# Substitutions in a nanobody directed at a bacterial nucleotidyl transferase domain

A methionine on a loop at the very end of the target chain lay among the contacts of two binder loops, offering both a flexible, nonpolar side chain and a backbone available for hydrogen bonding. The target was a bacterial polymerase nucleotidyl transferase domain-containing protein, and the binder a nanobody of 115 residues.

Target sequence: MDKAKIETILKELKERLTEIYGEDLIEIVLYGSYARGEASEDSDIDIFVLLKKVKNPFKERQKFAQIVWELSLKNDIVISALPVEYEQFQNKSLPIFCQAREEGVMI

Starting nanobody: QVQLQESGGGLVQPGGSLRLSCAASGSISDYNTMGWYRQPPGKQREWVATIIRGDITIYADSVKGRFAISRDNAKNTVYLQMNDLKPEDTAVYYCNARDFFDQSWGQGTQVTVSS

Backbone model:
């Protein structure tokens, strides 16, 4: 998938998430193979949804599950979107967060 | 495409401070992110710090607590305040502007930390 198509999809995702979250949405971070420019046709589009607060990640994911499913189906792709509290993203030394901070594309 | 020019590099003793500036030829408020990267001698370029719209900042673990990135939209300038400098901080420092996948890089400024 070329970069222009990914950009279009992710801008639409950010618009839809902004309708749900307003100011609680800090940023959307593209990570993984697409952020590194190593993606193949079968690669997932890996996203962190950075929010001010996340009490229950499972319940939080449910708030936007339909949007993610619709965009994935419409574009014949897989979007993997995970809610993450911004403070944890910035402060935790988990390898995936460290990689996303360094390599990630902010939307 | 914005043009970026770094300044403020130099020779400093360990424990010292420097402030790097990155002047942009256009409005930096239009970019999602501005950042600083560095290339140590004989090593690959590595990420240092990022500033996002709304002045949200993130840092590499190696500089967290010692470096501070900031910007002045009126002056179209991004800064990197570097405190408690160590020999490991020796590198050419590059400014970066990013709008999604589109990146602009400066020419770099040398920072040397030696006793």
């Amino acid at each position: 998938m070329d970069k222009a198509k990914i950009e279009t999809i992710l801008k639409e995702l950010k618009e839809r998430l902004t309708e749900i979250y307003g100011e609680d949405l800090i940023e959307i971070v593209l990570y993984g193979s697409y952020a590194r420019g190593e993606a193949s046709e079968d690669s997932d589009i890996d996203i962190f949804v950075l929010l001010k607060k996340v009490k229950n990640p499972f319940k939080e994911r449910q708030k936007f599950a339909q949007i993610v499913w619709e965009l994935s189906l419409k574009n014949d792709i897989v979007i993997s979107a995970l809610p993450v509290e911004y403070e944890q993203f910035q402060n935790k030394s988990l390898p995936i967060f460290c990689q996303a901070r360094e390599e990630g594309v902010m939307i | 495409q914005v043009q970026l020019q770094e300044s403020g590099g130099g020779l400093v003793q360990p424990g010292g401070s420097l402030r790097l500036s990155c002047a942009a030829s256009g409005s930096i408020s239009d970019y999602n992110t501005m950042g600083w990267y560095r290339q140590p001698p004989g090593k690959q370029r590595e990420w240092v710090a990022t500033i996002i719209r709304g002045d949200i900042t993130i840092y590499a673990d190696s500089v967290k607590g010692r470096f501070a990135i900031s910007r002045d939209n009126a002056k179209n300038t991004v800064y990197l305040q570097m405190n408690d400098l160590k020999p490991e901080d020796t590198a050419v420092y590059y400014c970066n502007a990013r709008d999604f996948f589109d990146q602009s890089w400066g020419q770099g400024t040398q920072v040397t930390v030696s006793s």

Residues are numbered sequentially along each chain, not by an antibody scheme. All structures and binding changes were computed rather than measured.

That methionine, M106, was initially touched by binder N32 and T33 of CDR1 and I52 of CDR2. CDR2 also lay along target Y86, Q90 and R101, while CDR3 reached the target's first helix. Each trial introduced substitutions into the template, the best design up to that point.

## T to Y at position 57, F to L at position 100

In CDR2, T57 hydrogen-bonded through its backbone to target Y86 and Q90; in CDR3, F100 rested against target E7 and I107. Under these substitutions, predicted affinity moved sharply downward. No reliable pose emerged, leaving the added bulk at 57 and the lost ring at 100 equally suspect.

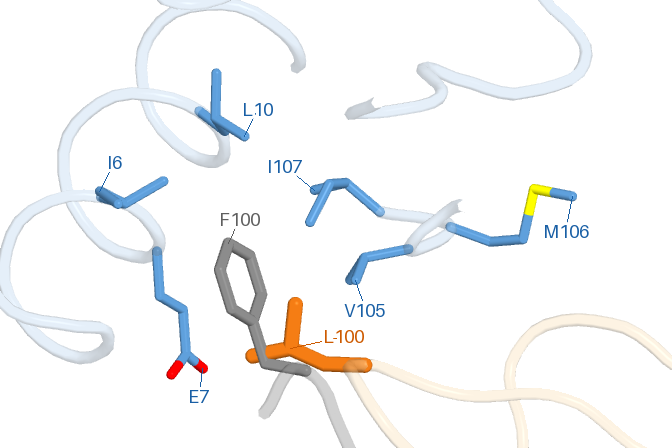
F to L at position 100 near target E7 and I107, with the old side chain gray, the new one orange and target residues blue. Here and below, any dashes link polar atoms that lie close in one sampled model; the description keeps to bonds found in a majority of the models.

## I to N at position 52, I to L at position 58

Both residues lay in CDR2, I52 against target M106 and I58 against target R101. Introducing the pair gave an improvement in predicted binding. N52 kept the M106 contact and added a hydrogen bond to target E27, while L58 reached target F89, Q90, R101 and M106. Binder T50 also met M106, and the backbone of binder Y59 bonded to Q90. The amide and the differently branched leucine may each have helped, and this variant became the template.

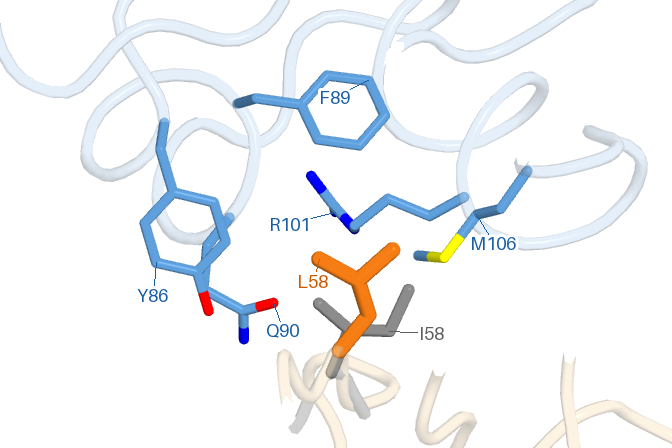
I to L at position 58, with target F89, Q90, R101 and M106.

## T to S at position 33, L to S at position 58

T33 touched target M106, and L58 filled the space between that methionine and target F89. It seemed that the two serines left predicted affinity far lower. The complex could not be modelled with confidence, plausibly because both substitutions stripped nonpolar carbon from around M106.

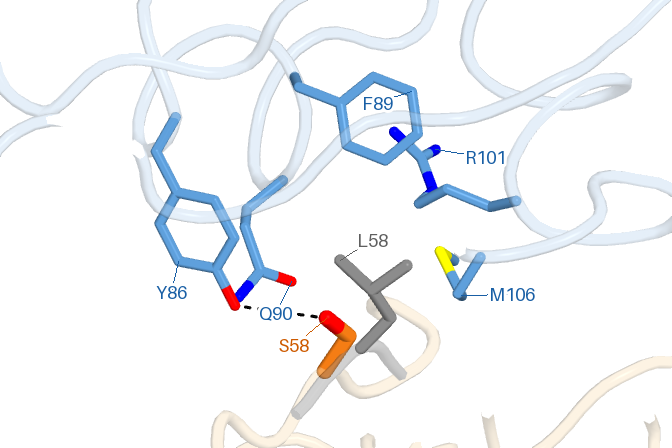
L to S at position 58, with target F89, R101 and M106.

## T to D at position 50, N to R at position 52

T50 and N52 both contacted target M106, and N52 also bonded to target E27. The variant's computed affinity, compared with the template's, was much lower. No dependable pose was found. Although arginine could in principle pair with E27, two charges beside a methionine were probably costly to bury.

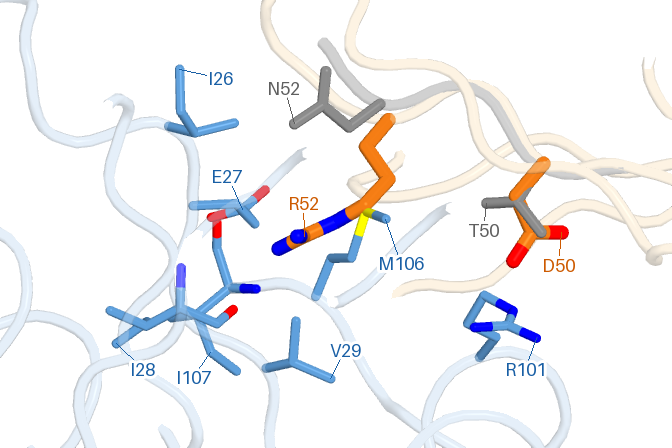
T to D at position 50 and N to R at position 52, laid onto the earlier pose near target E27 and M106.

## D to S at position 30, Y to R at position 59

D30 in CDR1 had no steady partner, and Y59 in CDR2 bonded to target Q90 through its backbone. With these substitutions, predicted affinity moved upward. S30 remained free, whereas R59 kept the backbone bond, lay along Q90, and bonded to both the Q90 backbone and target N91. Binder K64 lost its hold on Q90 but also its proximity to the like charge of target R101. Arginine's long reach to this polar helix was the likelier cause, though it was not isolated. Both substitutions entered the template.

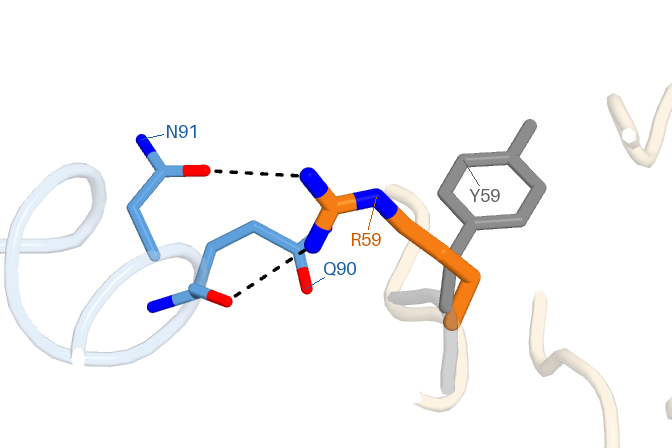
Y to R at position 59, with target Q90 and N91.

## L to N at position 58, F to D at position 101

L58 sat against target F89 and M106, while F101 in CDR3 covered target K3, I6, L30 and V105. The substitutions brought a steep decline in predicted binding. No trustworthy pose remained, presumably because polar groups now faced two largely hydrophobic patches.

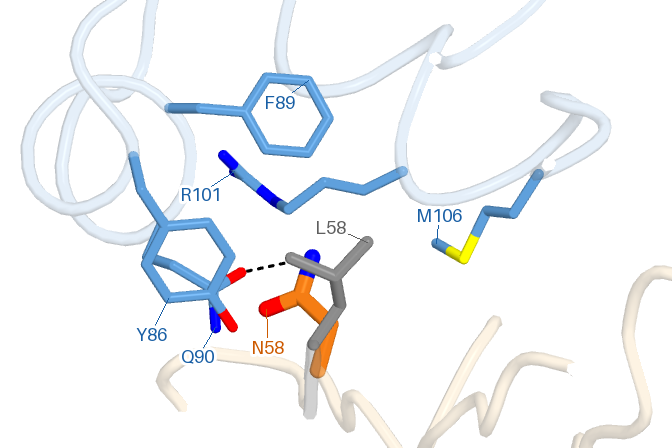
L to N at position 58, with target F89, Q90 and M106.

## T to G at position 57, L to A at position 58

T57 supplied backbone bonds to target Y86 and Q90, beside the contact of L58 with target F89 and M106. This pair appeared to leave predicted affinity much lower. The binder's placement became uncertain; glycine may have loosened the segment, and alanine could hardly fill the space left by leucine.

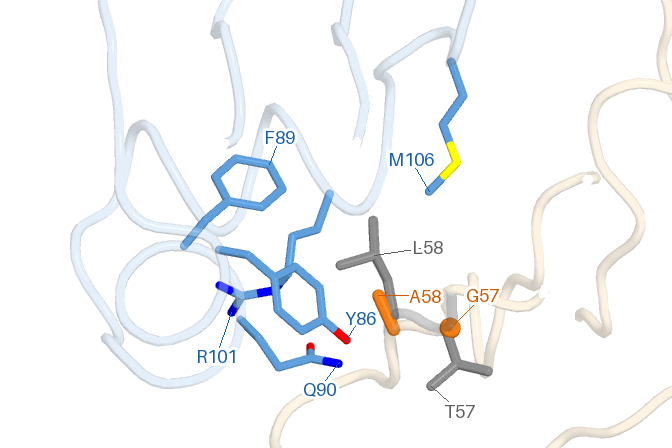
T to G at position 57 and L to A at position 58, laid onto the earlier pose near target Y86, F89 and Q90.

## T to D at position 50, F to I at position 100

T50 lay against target M106, and F100 against target E7 and I107. Relative to the template, computed affinity was far lower. I100 kept those partners and added target L30, but D50 only grazed M106, binder T33 lost it, and binder F101 left L30 and V105. A carboxylate beside the methionine may have unsettled the surrounding packing.

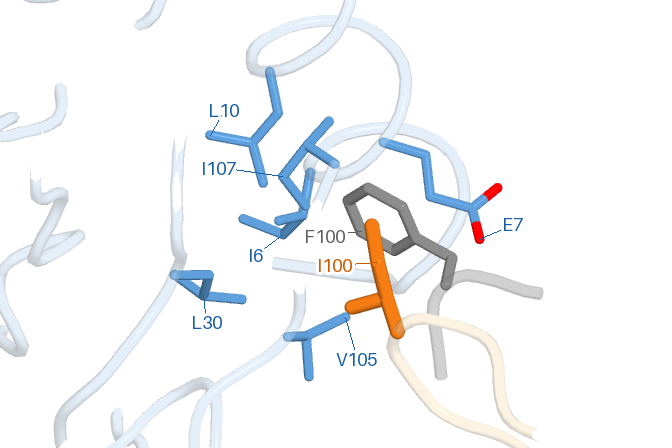
F to I at position 100, with target E7, L30 and I107.

## L to N at position 58, F to I at position 100

L58 contacted target F89 and M106, and F100 contacted target E7 and I107. Under this combination, modelled affinity dropped steeply. No credible pose was obtained, as in the earlier trial with N58, suggesting that an amide was a poor replacement for the leucine.

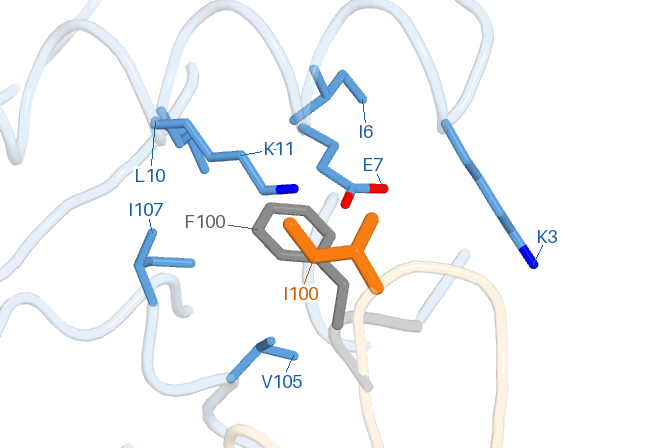
F to I at position 100, laid onto the earlier pose near target E7, L10 and I107.

## L to T at position 58, F to H at position 100

The same residues, one beside target F89 and the other on target I107, were replaced again. Threonine and histidine gave a decline in predicted binding. The binder shifted: T58 met target I26 and Y86, H100 touched target V105 and paired backbones with M106, and framework W47 left target R101 and E102. The smaller, more polar residues apparently could not hold the original arrangement.

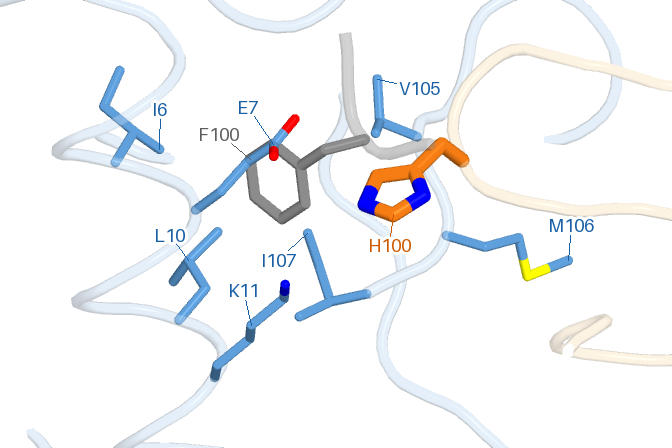
F to H at position 100, with target V105, M106 and I107.

## I to S at position 56, F to L at position 101

I56 in CDR2 rested on target I26 and Y86, and F101 on target K3, I6, L30 and V105. These substitutions seemed to leave predicted affinity far lower. S56 scarcely reached its partners and L101 retained only K3, consistent with lost hydrophobic cover at both ends of the interface.

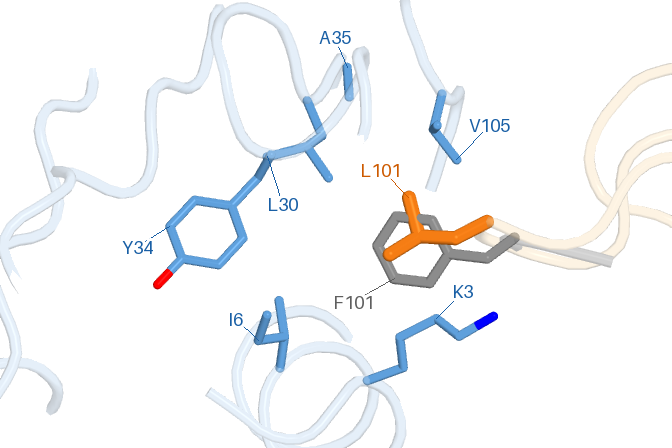
F to L at position 101, with target K3, I6, L30 and V105.

## N to D at position 52, R to M at position 98

N52 bonded to target E27, while R98 in CDR3 merely brushed target V105. The variant's predicted affinity was much lower than the template's. D52 still touched M106 but placed a negative charge beside E27, and M98 found no steady partner. Repulsion in place of a hydrogen bond was the most evident explanation.

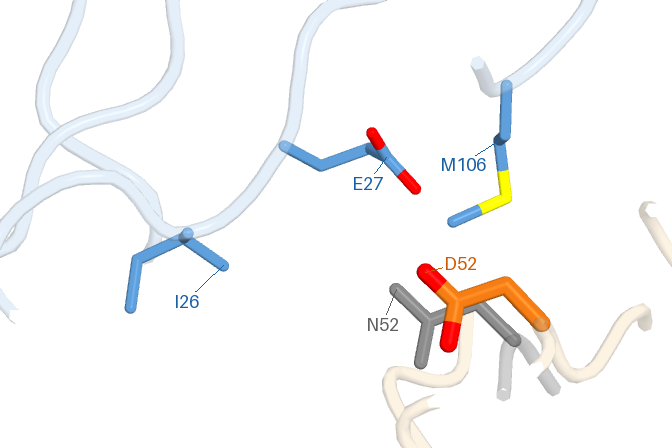
N to D at position 52, with target I26, E27 and M106.

## R to Y at position 59, F to I at position 100

R59 engaged target Q90 and N91, and F100 lay on target E7 and I107. With this pair, computed affinity moved downward. Y59 kept only the backbone bond to Q90, while I100 extended its contacts to target I6 and L30. The wider packing apparently did not repay the loss of arginine's hydrogen bonds.

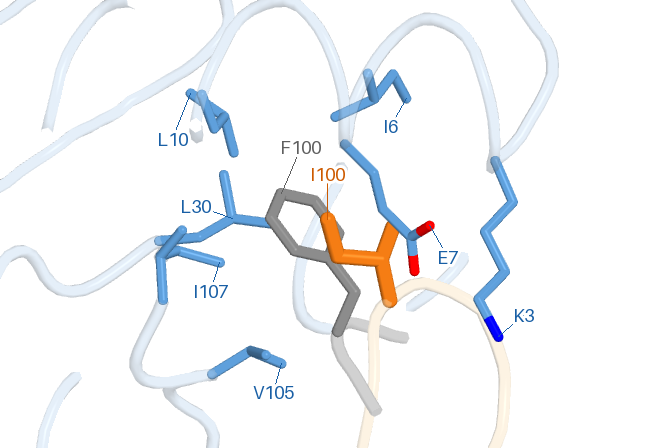
F to I at position 100, with the old binder laid onto the new pose near target I6, E7, L30 and I107.

## T to D at position 33, F to Y at position 101

T33 touched target M106, and F101 occupied the patch around target I6 and L30. Introducing aspartate and tyrosine produced a decline in predicted binding. D33 made only marginal contact with M106, and Y101 lay against target K3 and G37 instead of the patch. Added polarity may have drawn both away from their nonpolar partners.

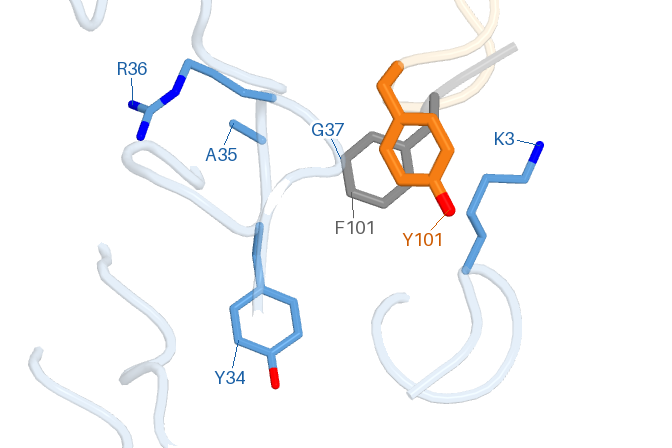
F to Y at position 101, with the old binder laid onto the new pose near target K3, Y34 and G37.

## L to V at position 58, R to Y at position 59

L58 contacted target F89, Q90, R101 and M106, and R59 bonded to target Q90 and N91. Predicted affinity appeared to be left far lower. V58 kept the same partners, but Y59 hardly touched Q90, and binder T57 lost its backbone bond there. A shorter side chain may have compounded the loss of arginine.

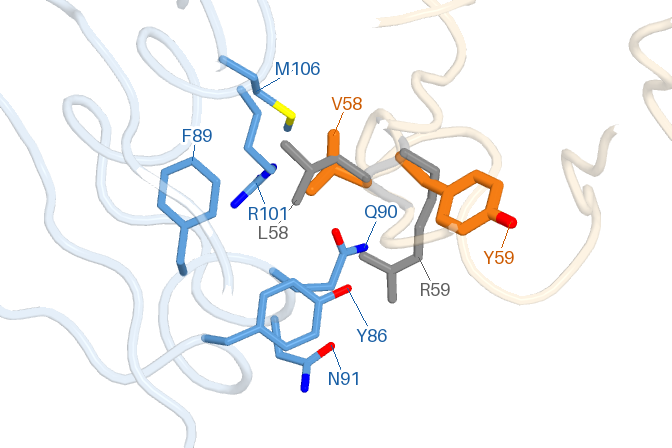
L to V at position 58 and R to Y at position 59, with target F89, Q90 and N91.

## L to I at position 58, R to Y at position 59

These substitutions restored the starting residues in place of L58, beside target F89, and R59, beside target N91. Against the template, modelled affinity was much lower. I58 missed F89, and Y59 offered only its backbone bond to Q90. The fall exceeded that seen when Y59 accompanied I100, hinting that leucine's shape mattered as well as its hydrophobicity.

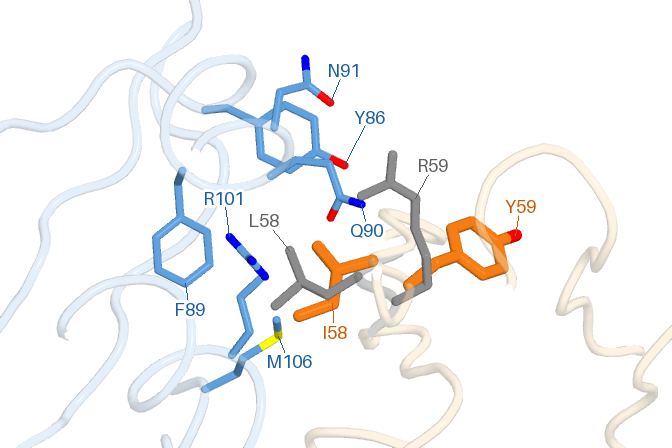
L to I at position 58 and R to Y at position 59, with target F89, Q90 and N91.

## L to Y at position 58, F to Y at position 101

L58 lay between target F89 and M106, and F101 over target I6, L30 and V105. Under the two tyrosines, predicted affinity fell sharply. Y58 gained contacts, including a hydrogen bond to target E27, but binder T57 and R59 lost backbone bonds to Y86 and Q90, respectively. Y101 turned toward target Y34. The larger ring may have displaced CDR2, while the hydroxyl at 101 again seemed ill suited to the patch.

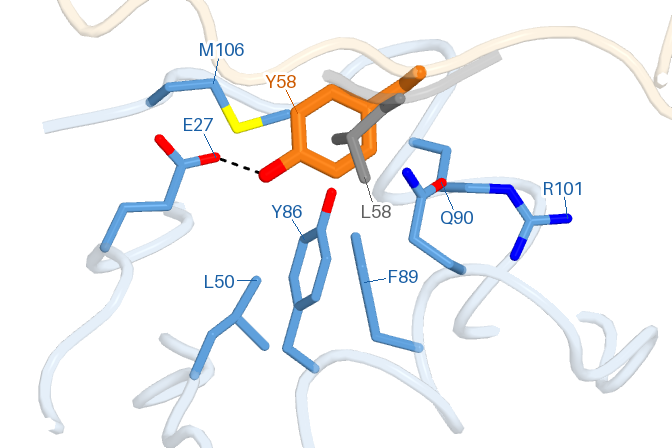
L to Y at position 58, with target E27, Y86, F89 and M106.

## L to P at position 58, R to Y at position 59

L58 rested on target F89 and M106, and R59 bonded to target Q90 and N91. The result was a large decline in predicted binding, with no convincing pose. Proline probably distorted a segment that bound through its backbone, adding to the loss of arginine.

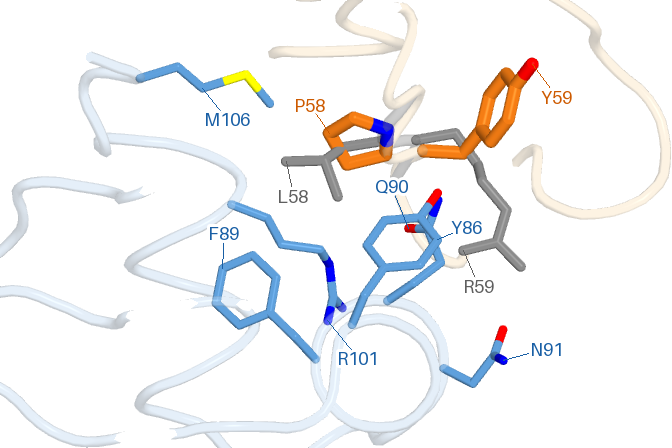
L to P at position 58 and R to Y at position 59, laid onto the earlier pose near target F89, Q90 and N91.

## Y to I at position 31, D to N at position 102

Neither Y31 in CDR1 nor D102 in CDR3 had steady contact with the target. It seemed that these substitutions left predicted affinity higher. The new residues also stayed clear of the target, while binder R59 gained a backbone bond to target R101 and L58 lost contact with Q90. The contacts did not readily explain the gain. Both substitutions were kept.

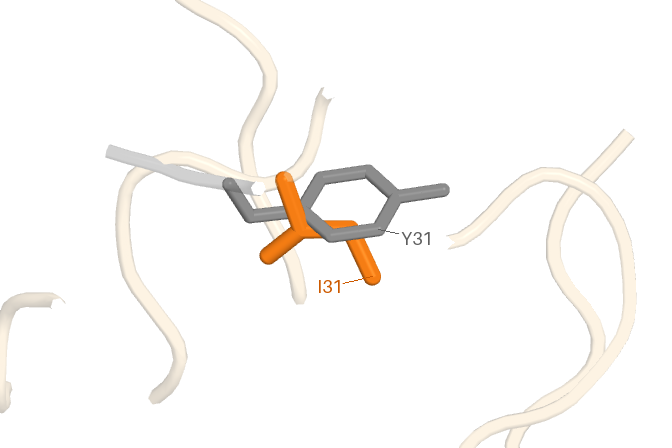
Y to I at position 31, with no target residue close enough to be drawn.

## The resulting design and the preferences of the site

The best design carried S30, I31, N52, L58, R59 and N102. Its interface was modelled with confidence, and its predicted binding was far better than that of the starting nanobody.

Final nanobody: QVQLQESGGGLVQPGGSLRLSCAASGSISSINTMGWYRQPPGKQREWVATINRGDITLRADSVKGRFAISRDNAKNTVYLQMNDLKPEDTAVYYCNARDFFNQSWGQGTQVTVSS

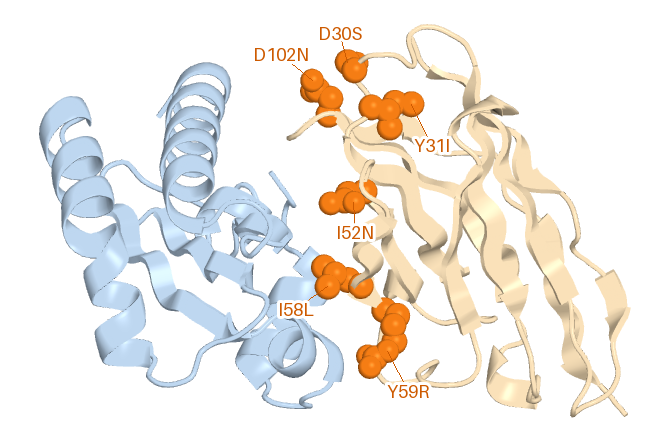
The final complex, with the target pale blue, the binder pale orange and side chains that differ from the start as orange spheres.

Because substitutions came in pairs, the preferences of individual positions remained inferences. The predictions favored uncharged residues around target M106: threonines at binder positions 33 and 50, and at 52 an asparagine able to bond to target E27. They favored leucine at 58, reaching target F89, flanked by T57 with its backbone bonds and by an arginine at 59 that engaged target Q90 and N91. Hydrophobic cover came from I56 on target I26 and Y86, and from phenylalanines at 100 and 101 against the first helix and nearby L30 and I107. Framework W47 and D61 held target R101 through packing and a salt bridge.

The predictions disfavored variants with aspartate beside M106 or E27, with any tested replacement for leucine at 58, with tyrosine restored at 59, or with smaller or more polar residues at 56, 100 and 101. Additional contacts were not expected to help when they came at the expense of the CDR2 hydrogen bonds.